A tryptophan, surrounded by other aromatic and aliphatic side chains, marks the binding site on this target, a SnoaL-like polyketide cyclase from Halomonas.

Target sequence: MHSENSSFDLYHPGATVNIPGGDSINGHGDIDRFCLGYLASFPDADFRVEHLIINRDPGQPVRLAMRWTMRATHGGWGHFGAPTGAPFYIMGLSHAHMVDGRVTQEWITVDEVAVWKQLLAHEVARDA

The binder is a nanobody, numbered sequentially rather than by an antibody scheme, and starts as: QVQLQESGGGLVQAGGSLRLSCAASGTPIRNRPMGWYRQAPGKERELVASIAIDDYTNYADSVKGRFTISRDNAKNTVYLQMNSLKPEDTAVYYCAVLRFFGLLGRGLVAYWGQGTQVTVSS

Here is the predicted structure of the unmutated complex.
Amino acid sequence: MHSENSSFDLYHPGATVNIPGGDSINGHGDIDRFCLGYLASFPDADFRVEHLIINRDPGQPVRLAMRWTMRATHGGWGHFGAPTGAPFYIMGLSHAHMVDGRVTQEWITVDEVAVWKQLLAHEVARDA
Amino acid sequence: QVQLQESGGGLVQAGGSLRLSCAASGTPIRNRPMGWYRQAPGKERELVASIAIDDYTNYADSVKGRFTISRDNAKNTVYLQMNSLKPEDTAVYYCAVLRFFGLLGRGLVAYWGQGTQVTVSS
């Protein structure tokens, strides 16, 4: 895998990704770090694209809408702290703009309430 | 279960042409970024061509003007047309589905094909 092949990357080097909580991140390094937090938490993730719509309207950038899901076990240190062993199901949505084959802007929403509910329910069950 | 099966490799003389095919099953490719990689003996696997979700194509400098990536969404198949082949193009060629979720990072390969050997004799 070429880690330095920016001409083939899906994201524009200046891409902005609007992440949960109203924050945004910019550029390949920040995007990689954000995503590694999730991947490290869920090394066994079973990831699925459930639905993808592409708008190719004249005079506008290509626009994407995607619904995705992920099933995993909280098996690693990452975005959600010390591994708990909890089974996880996550649903999310993404919208993106593309120019010349690369994402220039993306908006990601993740059902983080469901994530924290699953963590808390697992901890309560273990303590009972 | 996403599976990728390459075909169309073989032995060809320098200056010749080959067309590689990659048949996908288990997912539609029409809205996926796809790539062709190659690995020569003793070298690291390198990306040679990609086709983005919006069908924009990109190529490594070493193959620009000689290779063309395309896809046929009805056949769920990706192609690599290789013209003006050189001995240095000798490698195992792999089809790949590239990962596309901002949450899961950029440019990572989600699924690899089995590979097909291309040998270019001088």

All structures and binding effects described here come from computation, not laboratory measurement. Each step makes replacements in the parent, meaning the best design so far.

## Step 1: Tyr56Ile/Phe101Lys/Gly102Glu

Binder Tyr56 rests on target Asp100 and Gly101. In CDR3, Phe101 touches target Phe47, Met66 and Trp68, while the binder's Gly102 backbone hydrogen-bonds to target Tyr11. What happens when they become isoleucine, lysine and glutamate?

Result: The combination is disfavored by the calculation, and no reliable pose emerges. Placing charges near hydrophobic residues may be costly, but no single replacement can be blamed.

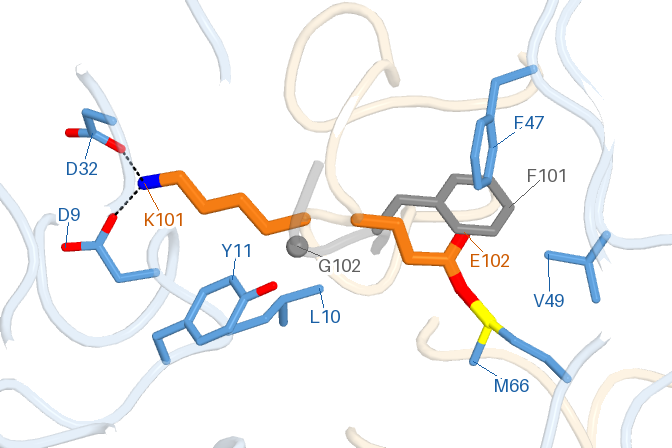
Phe101Lys/Gly102Glu, with old side chains gray, new ones orange, and target residues including Tyr11, Phe47 and Met66 blue. Dashes in these pictures mark polar contacts in a single prediction; only those that persist from model to model count as bonds in the text.

## Step 2: Asp54Asn/Phe101Tyr/Leu104Phe

Binder Asp54 touches target Val62 and Met98 and hydrogen-bonds to the target's Gly101 backbone. Binder Phe101 and Leu104 both meet target Phe47. How do three conservative replacements fare together?

Result: Predicted affinity is far lower, and the binder cannot be placed confidently. Lost charge, a buried hydroxyl or extra bulk could each contribute.

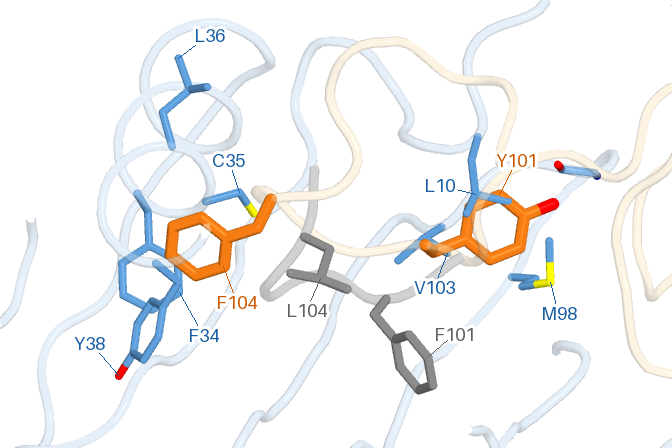
Phe101Tyr/Leu104Phe laid onto the parent's pose, with target Leu10, Phe34, Cys35 and Tyr38.

## Step 3: Tyr56Ser

The binder's Tyr56 ring lies against target Asp100 and Gly101. What does a small serine do there?

Result: It is predicted to be tolerated, with no clear gain, so the parent stays. Serine still touches target Asp100 and hydrogen-bonds to the Gly101 backbone, perhaps compensating for the ring.

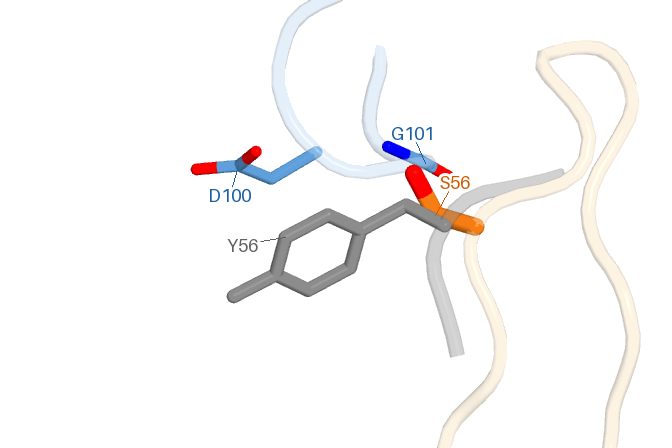
Tyr56Ser beside target Asp100 and Gly101.

## Step 4: Asp54Asn

Binder Asp54 hydrogen-bonds to the backbone of target Gly101. What if the only change is from this acid to its amide?

Result: The replacement is predicted to be damaging and leaves the pose uncertain. Since the shapes are similar, charge probably matters: a carboxylate is generally the stronger hydrogen-bond acceptor.

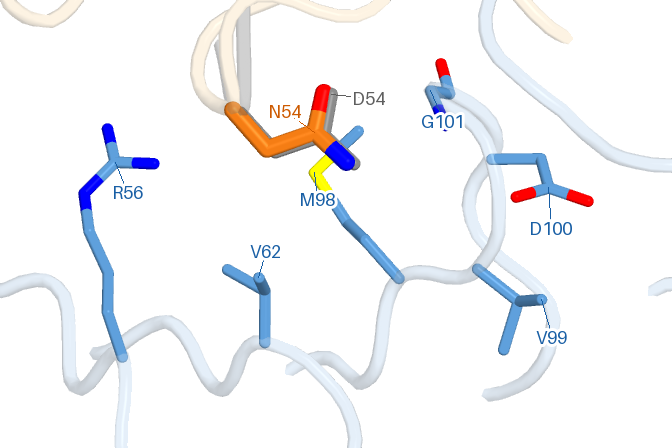
Asp54Asn laid onto the parent's pose, near target Arg56, Val62, Met98 and Gly101.

## Step 5: Leu104Trp

Binder Leu104 sits against target Leu39 and Phe47. How does a much larger side chain compare?

Result: Predicted affinity is about the same, and leucine stays. Tryptophan meets target Tyr38, Phe47 and Trp68, but binder Leu103 loses its contacts with that tyrosine and tryptophan, suggesting that packing is merely redistributed.

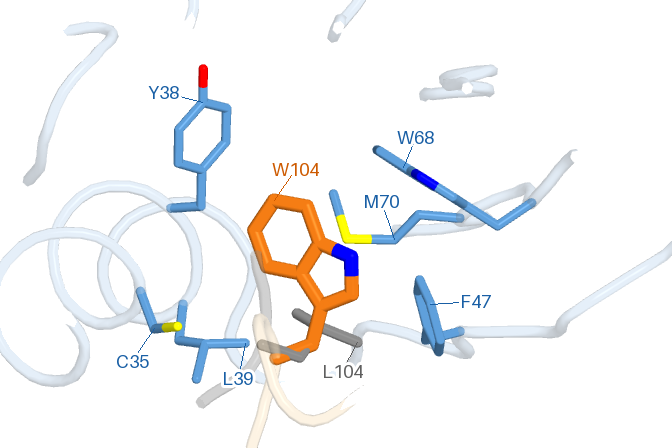
Leu104Trp among target Tyr38, Leu39, Phe47 and Trp68.

## Step 6: Asn31Tyr

In CDR1, Asn31 touches target Leu52 and Ile54. What does an aromatic ring change?

Result: Tyrosine is favored by the calculation and enters the parent. It lies along the target strand from Val49 to Leu52, and binder Asp55 gains a salt bridge to target Arg56. These gains seem to outweigh contacts lost by binder Ile53.

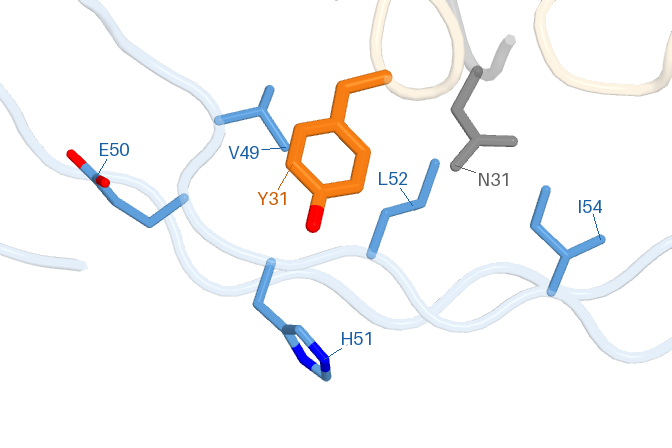
Asn31Tyr with target Val49, Glu50, His51, Leu52 and Ile54.

## Step 7: Tyr31Phe

Binder Tyr31 covers target Val49, Glu50, His51 and Leu52. Does its hydroxyl matter?

Result: The calculation has no clear preference, so tyrosine remains. Phenylalanine keeps target Val49 and Leu52, suggesting that a ring on these hydrophobic residues supplies most of the benefit.

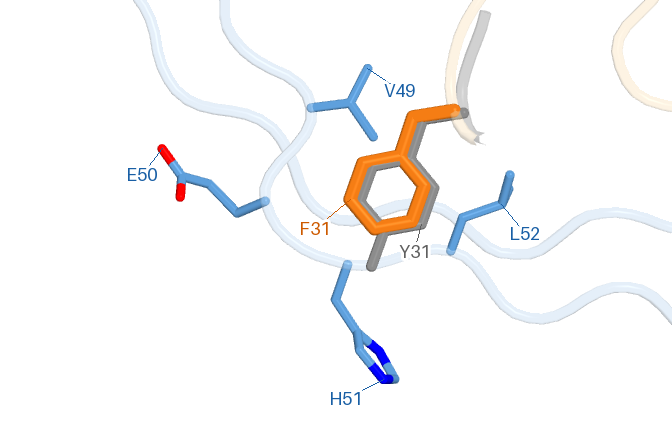
Tyr31Phe beside target Val49 through Leu52.

## Step 8: Leu98Tyr

At the base of CDR3, Leu98 touches target Phe8. How does tyrosine compare?

Result: Predicted affinity is higher, and Tyr98 is carried forward. Its partner is still target Phe8. Pairing two aromatic rings may help, though the contacts alone do not explain the gain.

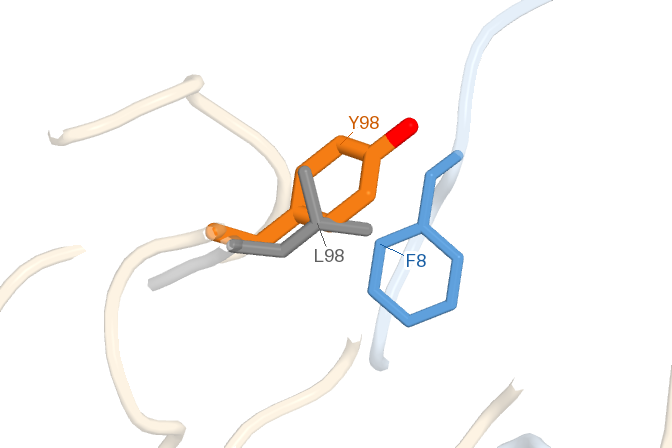
Leu98Tyr next to target Phe8.

## Step 9: Tyr56Ser/Asn58Arg/Ala110Gln

Binder Tyr56 leans on target Asp100 and Gly101, whereas binder Asn58 and Ala110 have no lasting partners. What follows from replacing all three?

Result: The set is predicted to be advantageous and joins the parent. Binder Ser56 and Arg58 hydrogen-bond to the backbones of target Gly101 and Asp100, respectively, although the arginine approaches the like-charged target Arg102. Binder Gln110 hydrogen-bonds to target Asp46 and the Phe47 backbone. Serine alone was neutral earlier, which points toward the other replacements without separating them.

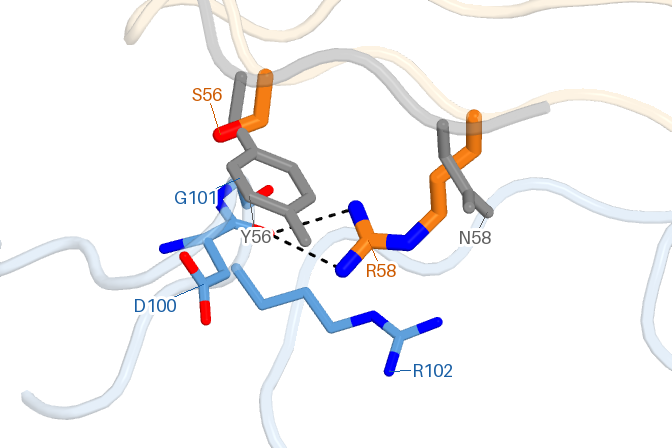
Tyr56Ser/Asn58Arg with target Asp100, Gly101 and Arg102.

## Step 10: Asp54Val

Binder Asp54 now touches target Val62 and hydrogen-bonds to target Arg56 and Gly101. What does a hydrophobic side chain do here?

Result: Valine is strongly disfavored by the calculation. The pose shifts, and valine meets target Ile54 and Met98. Its backbone still bonds to target Arg56, but the Gly101 bond disappears, again suggesting a need for the carboxylate.

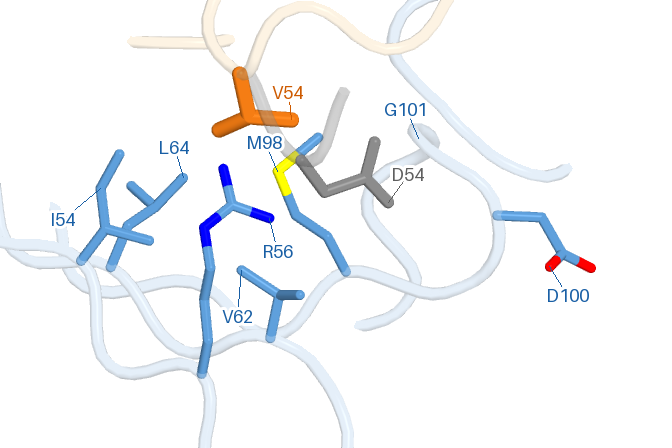
Asp54Val among target Ile54, Arg56, Val62, Met98 and Gly101.

## Step 11: Tyr31Asn

Binder Tyr31 still spans target Val49 through Leu52. What does restoring asparagine do in this parent?

Result: Predicted affinity is lower. Asparagine reaches only target Leu52, and binder Arg32 loses target Phe47 and Val49. Reduced coverage of the strand is the likely cost.

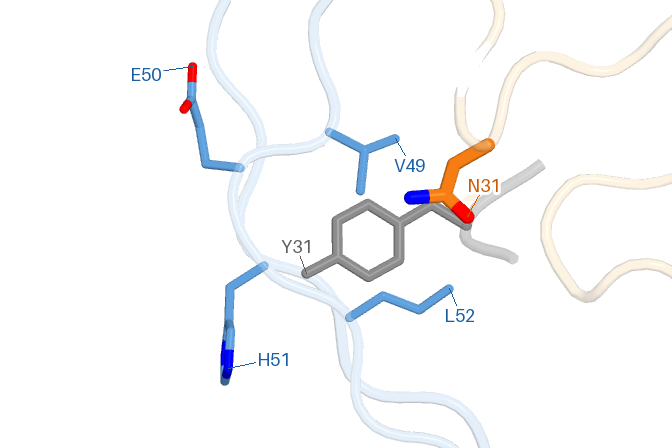
Tyr31Asn beside target Val49 through Leu52.

## Step 12: Tyr31Asn/Arg58Asn/Tyr98Leu

Binder Tyr31 covers that strand, while binder Arg58 bonds to target Asp100 and binder Tyr98 touches target Phe8. What if all three revert?

Result: This is predicted to be very damaging. Binder Asn31 moves to target Ile54 and Arg56, binder Asn58 only grazes the target, and binder Leu98 keeps target Phe8. The drop exceeds that of Tyr31Asn alone, implying that one or both of the other positions contribute.

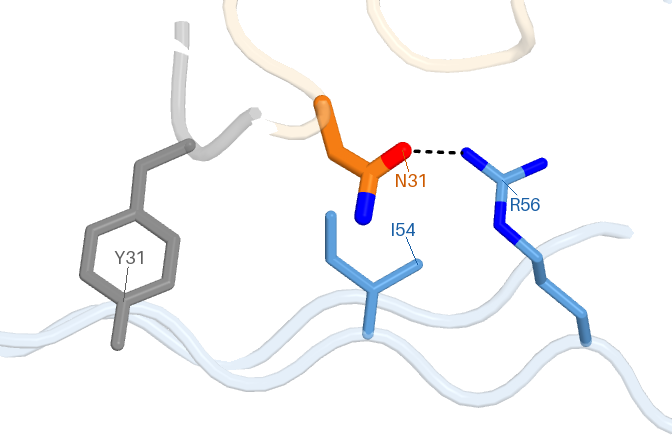
Tyr31Asn near target Ile54 and Arg56, with the parent laid onto the new pose.

## Step 13: Gly102Phe

Binder Gly102 hydrogen-bonds through its backbone to target Tyr11. What comes of adding a ring?

Result: The calculation disfavors it. Phenylalanine touches target Tyr11 and Ile108, but the backbone bond is lost, as is the bond from binder Gln110 to target Asp46. The loop may need glycine's small size or flexibility.

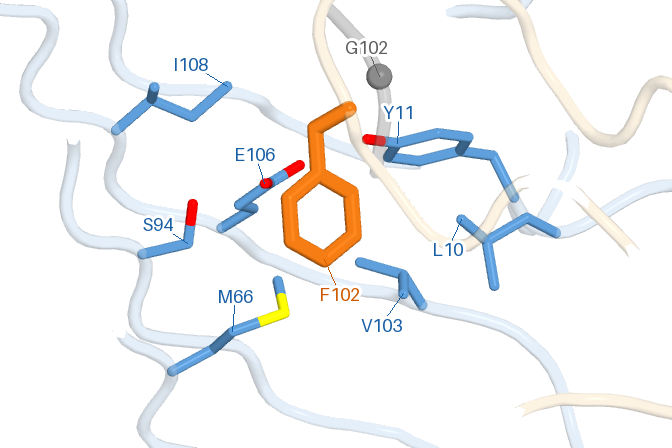
Gly102Phe with target Leu10, Tyr11, Met66 and Ile108.

## Step 14: Tyr31Lys/Phe100Ile/Gly102Thr

Binder Phe100 nestles among target Leu10, Phe47, Leu64 and Met66. What happens when it changes along with binder Tyr31, on the strand, and binder Gly102, at target Tyr11?

Result: The trio has lower predicted affinity. Lysine touches target Leu52 and bonds to the Glu50 backbone, isoleucine makes only faint contact, and threonine meets target Tyr11 without the hydrogen bond. Any of these could be responsible.

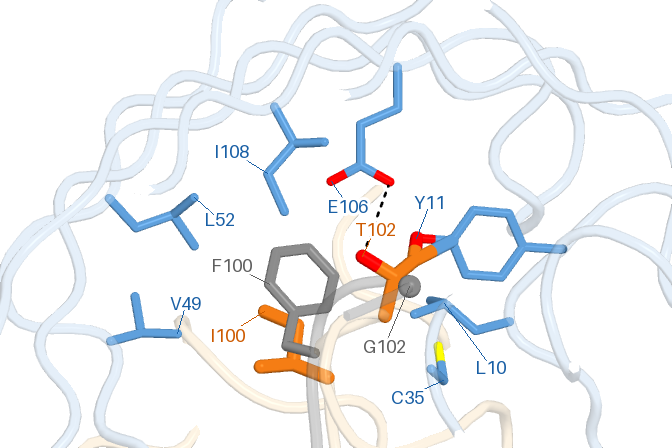
Phe100Ile/Gly102Thr with target Leu10, Tyr11, Val49 and Leu52.

## Step 15: Arg32Asn

In CDR1, Arg32 lies across target Phe47 and Val49. How does a shorter, neutral residue fare?

Result: Predicted affinity is essentially unchanged, and the parent is kept. Asparagine makes no persistent contact, so the arginine's packing seems dispensable, or is offset as binder Leu104 gains target Tyr38 and Ala45.

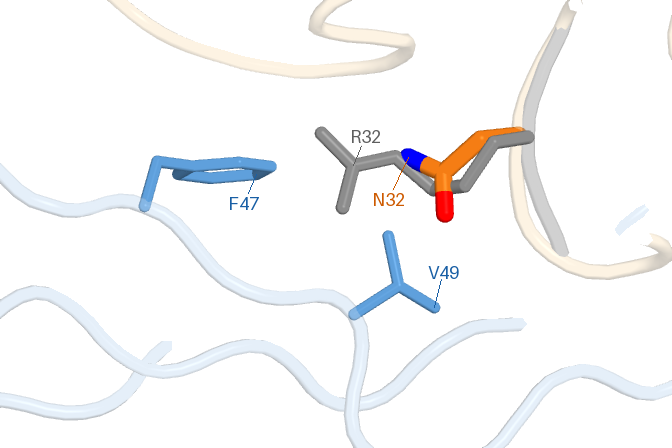
Arg32Asn near target Phe47 and Val49.

## Step 16: Leu108Pro

Binder Leu108 touches Leu39 on a target helix. What does proline do at this point in CDR3?

Result: Proline is predicted to be damaging. The contact vanishes, and binder Phe101 loses target Trp68, perhaps because proline's constrained backbone reshapes the loop.

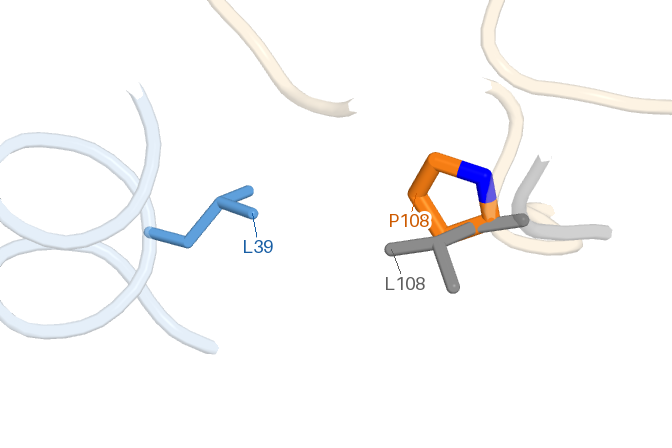
Leu108Pro near target Leu39.

## Step 17: Leu103Phe

Binder Leu103 sits among target Phe34, Tyr38, Trp68 and Val110. Does a ring make a difference?

Result: Phenylalanine is predicted to be tolerated but no better, so leucine stays. It keeps those partners and adds target Met70 and Ile108, while binder Leu104 loses target Met70. The neighbors may be competing for the same surface.

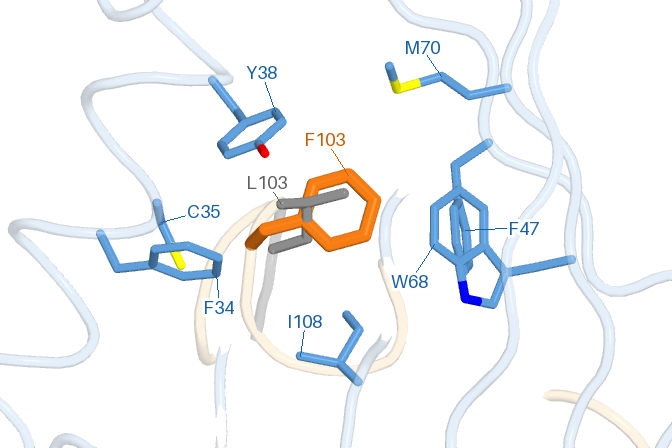
Leu103Phe among target Phe34, Tyr38, Trp68, Met70 and Ile108.

## What this target wants

The best design carries Asn31Tyr/Tyr56Ser/Asn58Arg/Leu98Tyr/Ala110Gln. Its predicted affinity is far higher than that of the starting nanobody, and its interface is modelled with moderate confidence.

Final sequence: QVQLQESGGGLVQAGGSLRLSCAASGTPIRYRPMGWYRQAPGKERELVASIAIDDSTRYADSVKGRFTISRDNAKNTVYLQMNSLKPEDTAVYYCAVYRFFGLLGRGLVQYWGQGTQVTVSS

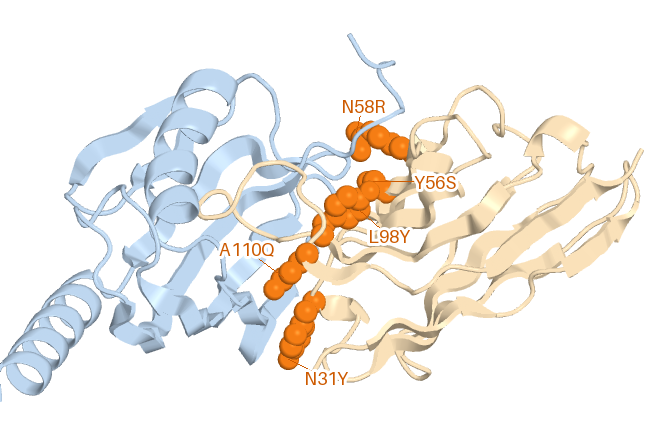
The final complex, with the target pale blue, the binder pale orange and side chains that differ from the start as orange spheres.

The predictions favor a hydrophobic CDR3 against the target surface around Phe47, Met66 and Trp68. In the binder, that means Phe100, Phe101, Leu103 and Leu104, with glycine at 102 and leucine at 108. Larger aromatics at 103 or 104 are tolerated without gain. Binder Arg106, never varied, forms modelled salt bridges with target Asp9 and Asp32.

Around this core, the calculation favors an aromatic ring at binder position 31 for target Val49 and Leu52, tyrosine at binder position 98 for target Phe8, and aspartate at binder position 54 for the target's Gly101 backbone. The binder's hydrogen-bonding Ser56, Arg58 and Gln110 are favored as a group, while its positions 32 and 56 each accept a smaller polar residue.

The predictions argue against removing the binder's charge at 54 or its ring at 31, adding bulk at 102, or placing proline at 108. Replacements of binder Phe100 and Phe101 appear only in disfavored combinations, so the case for keeping each is less direct.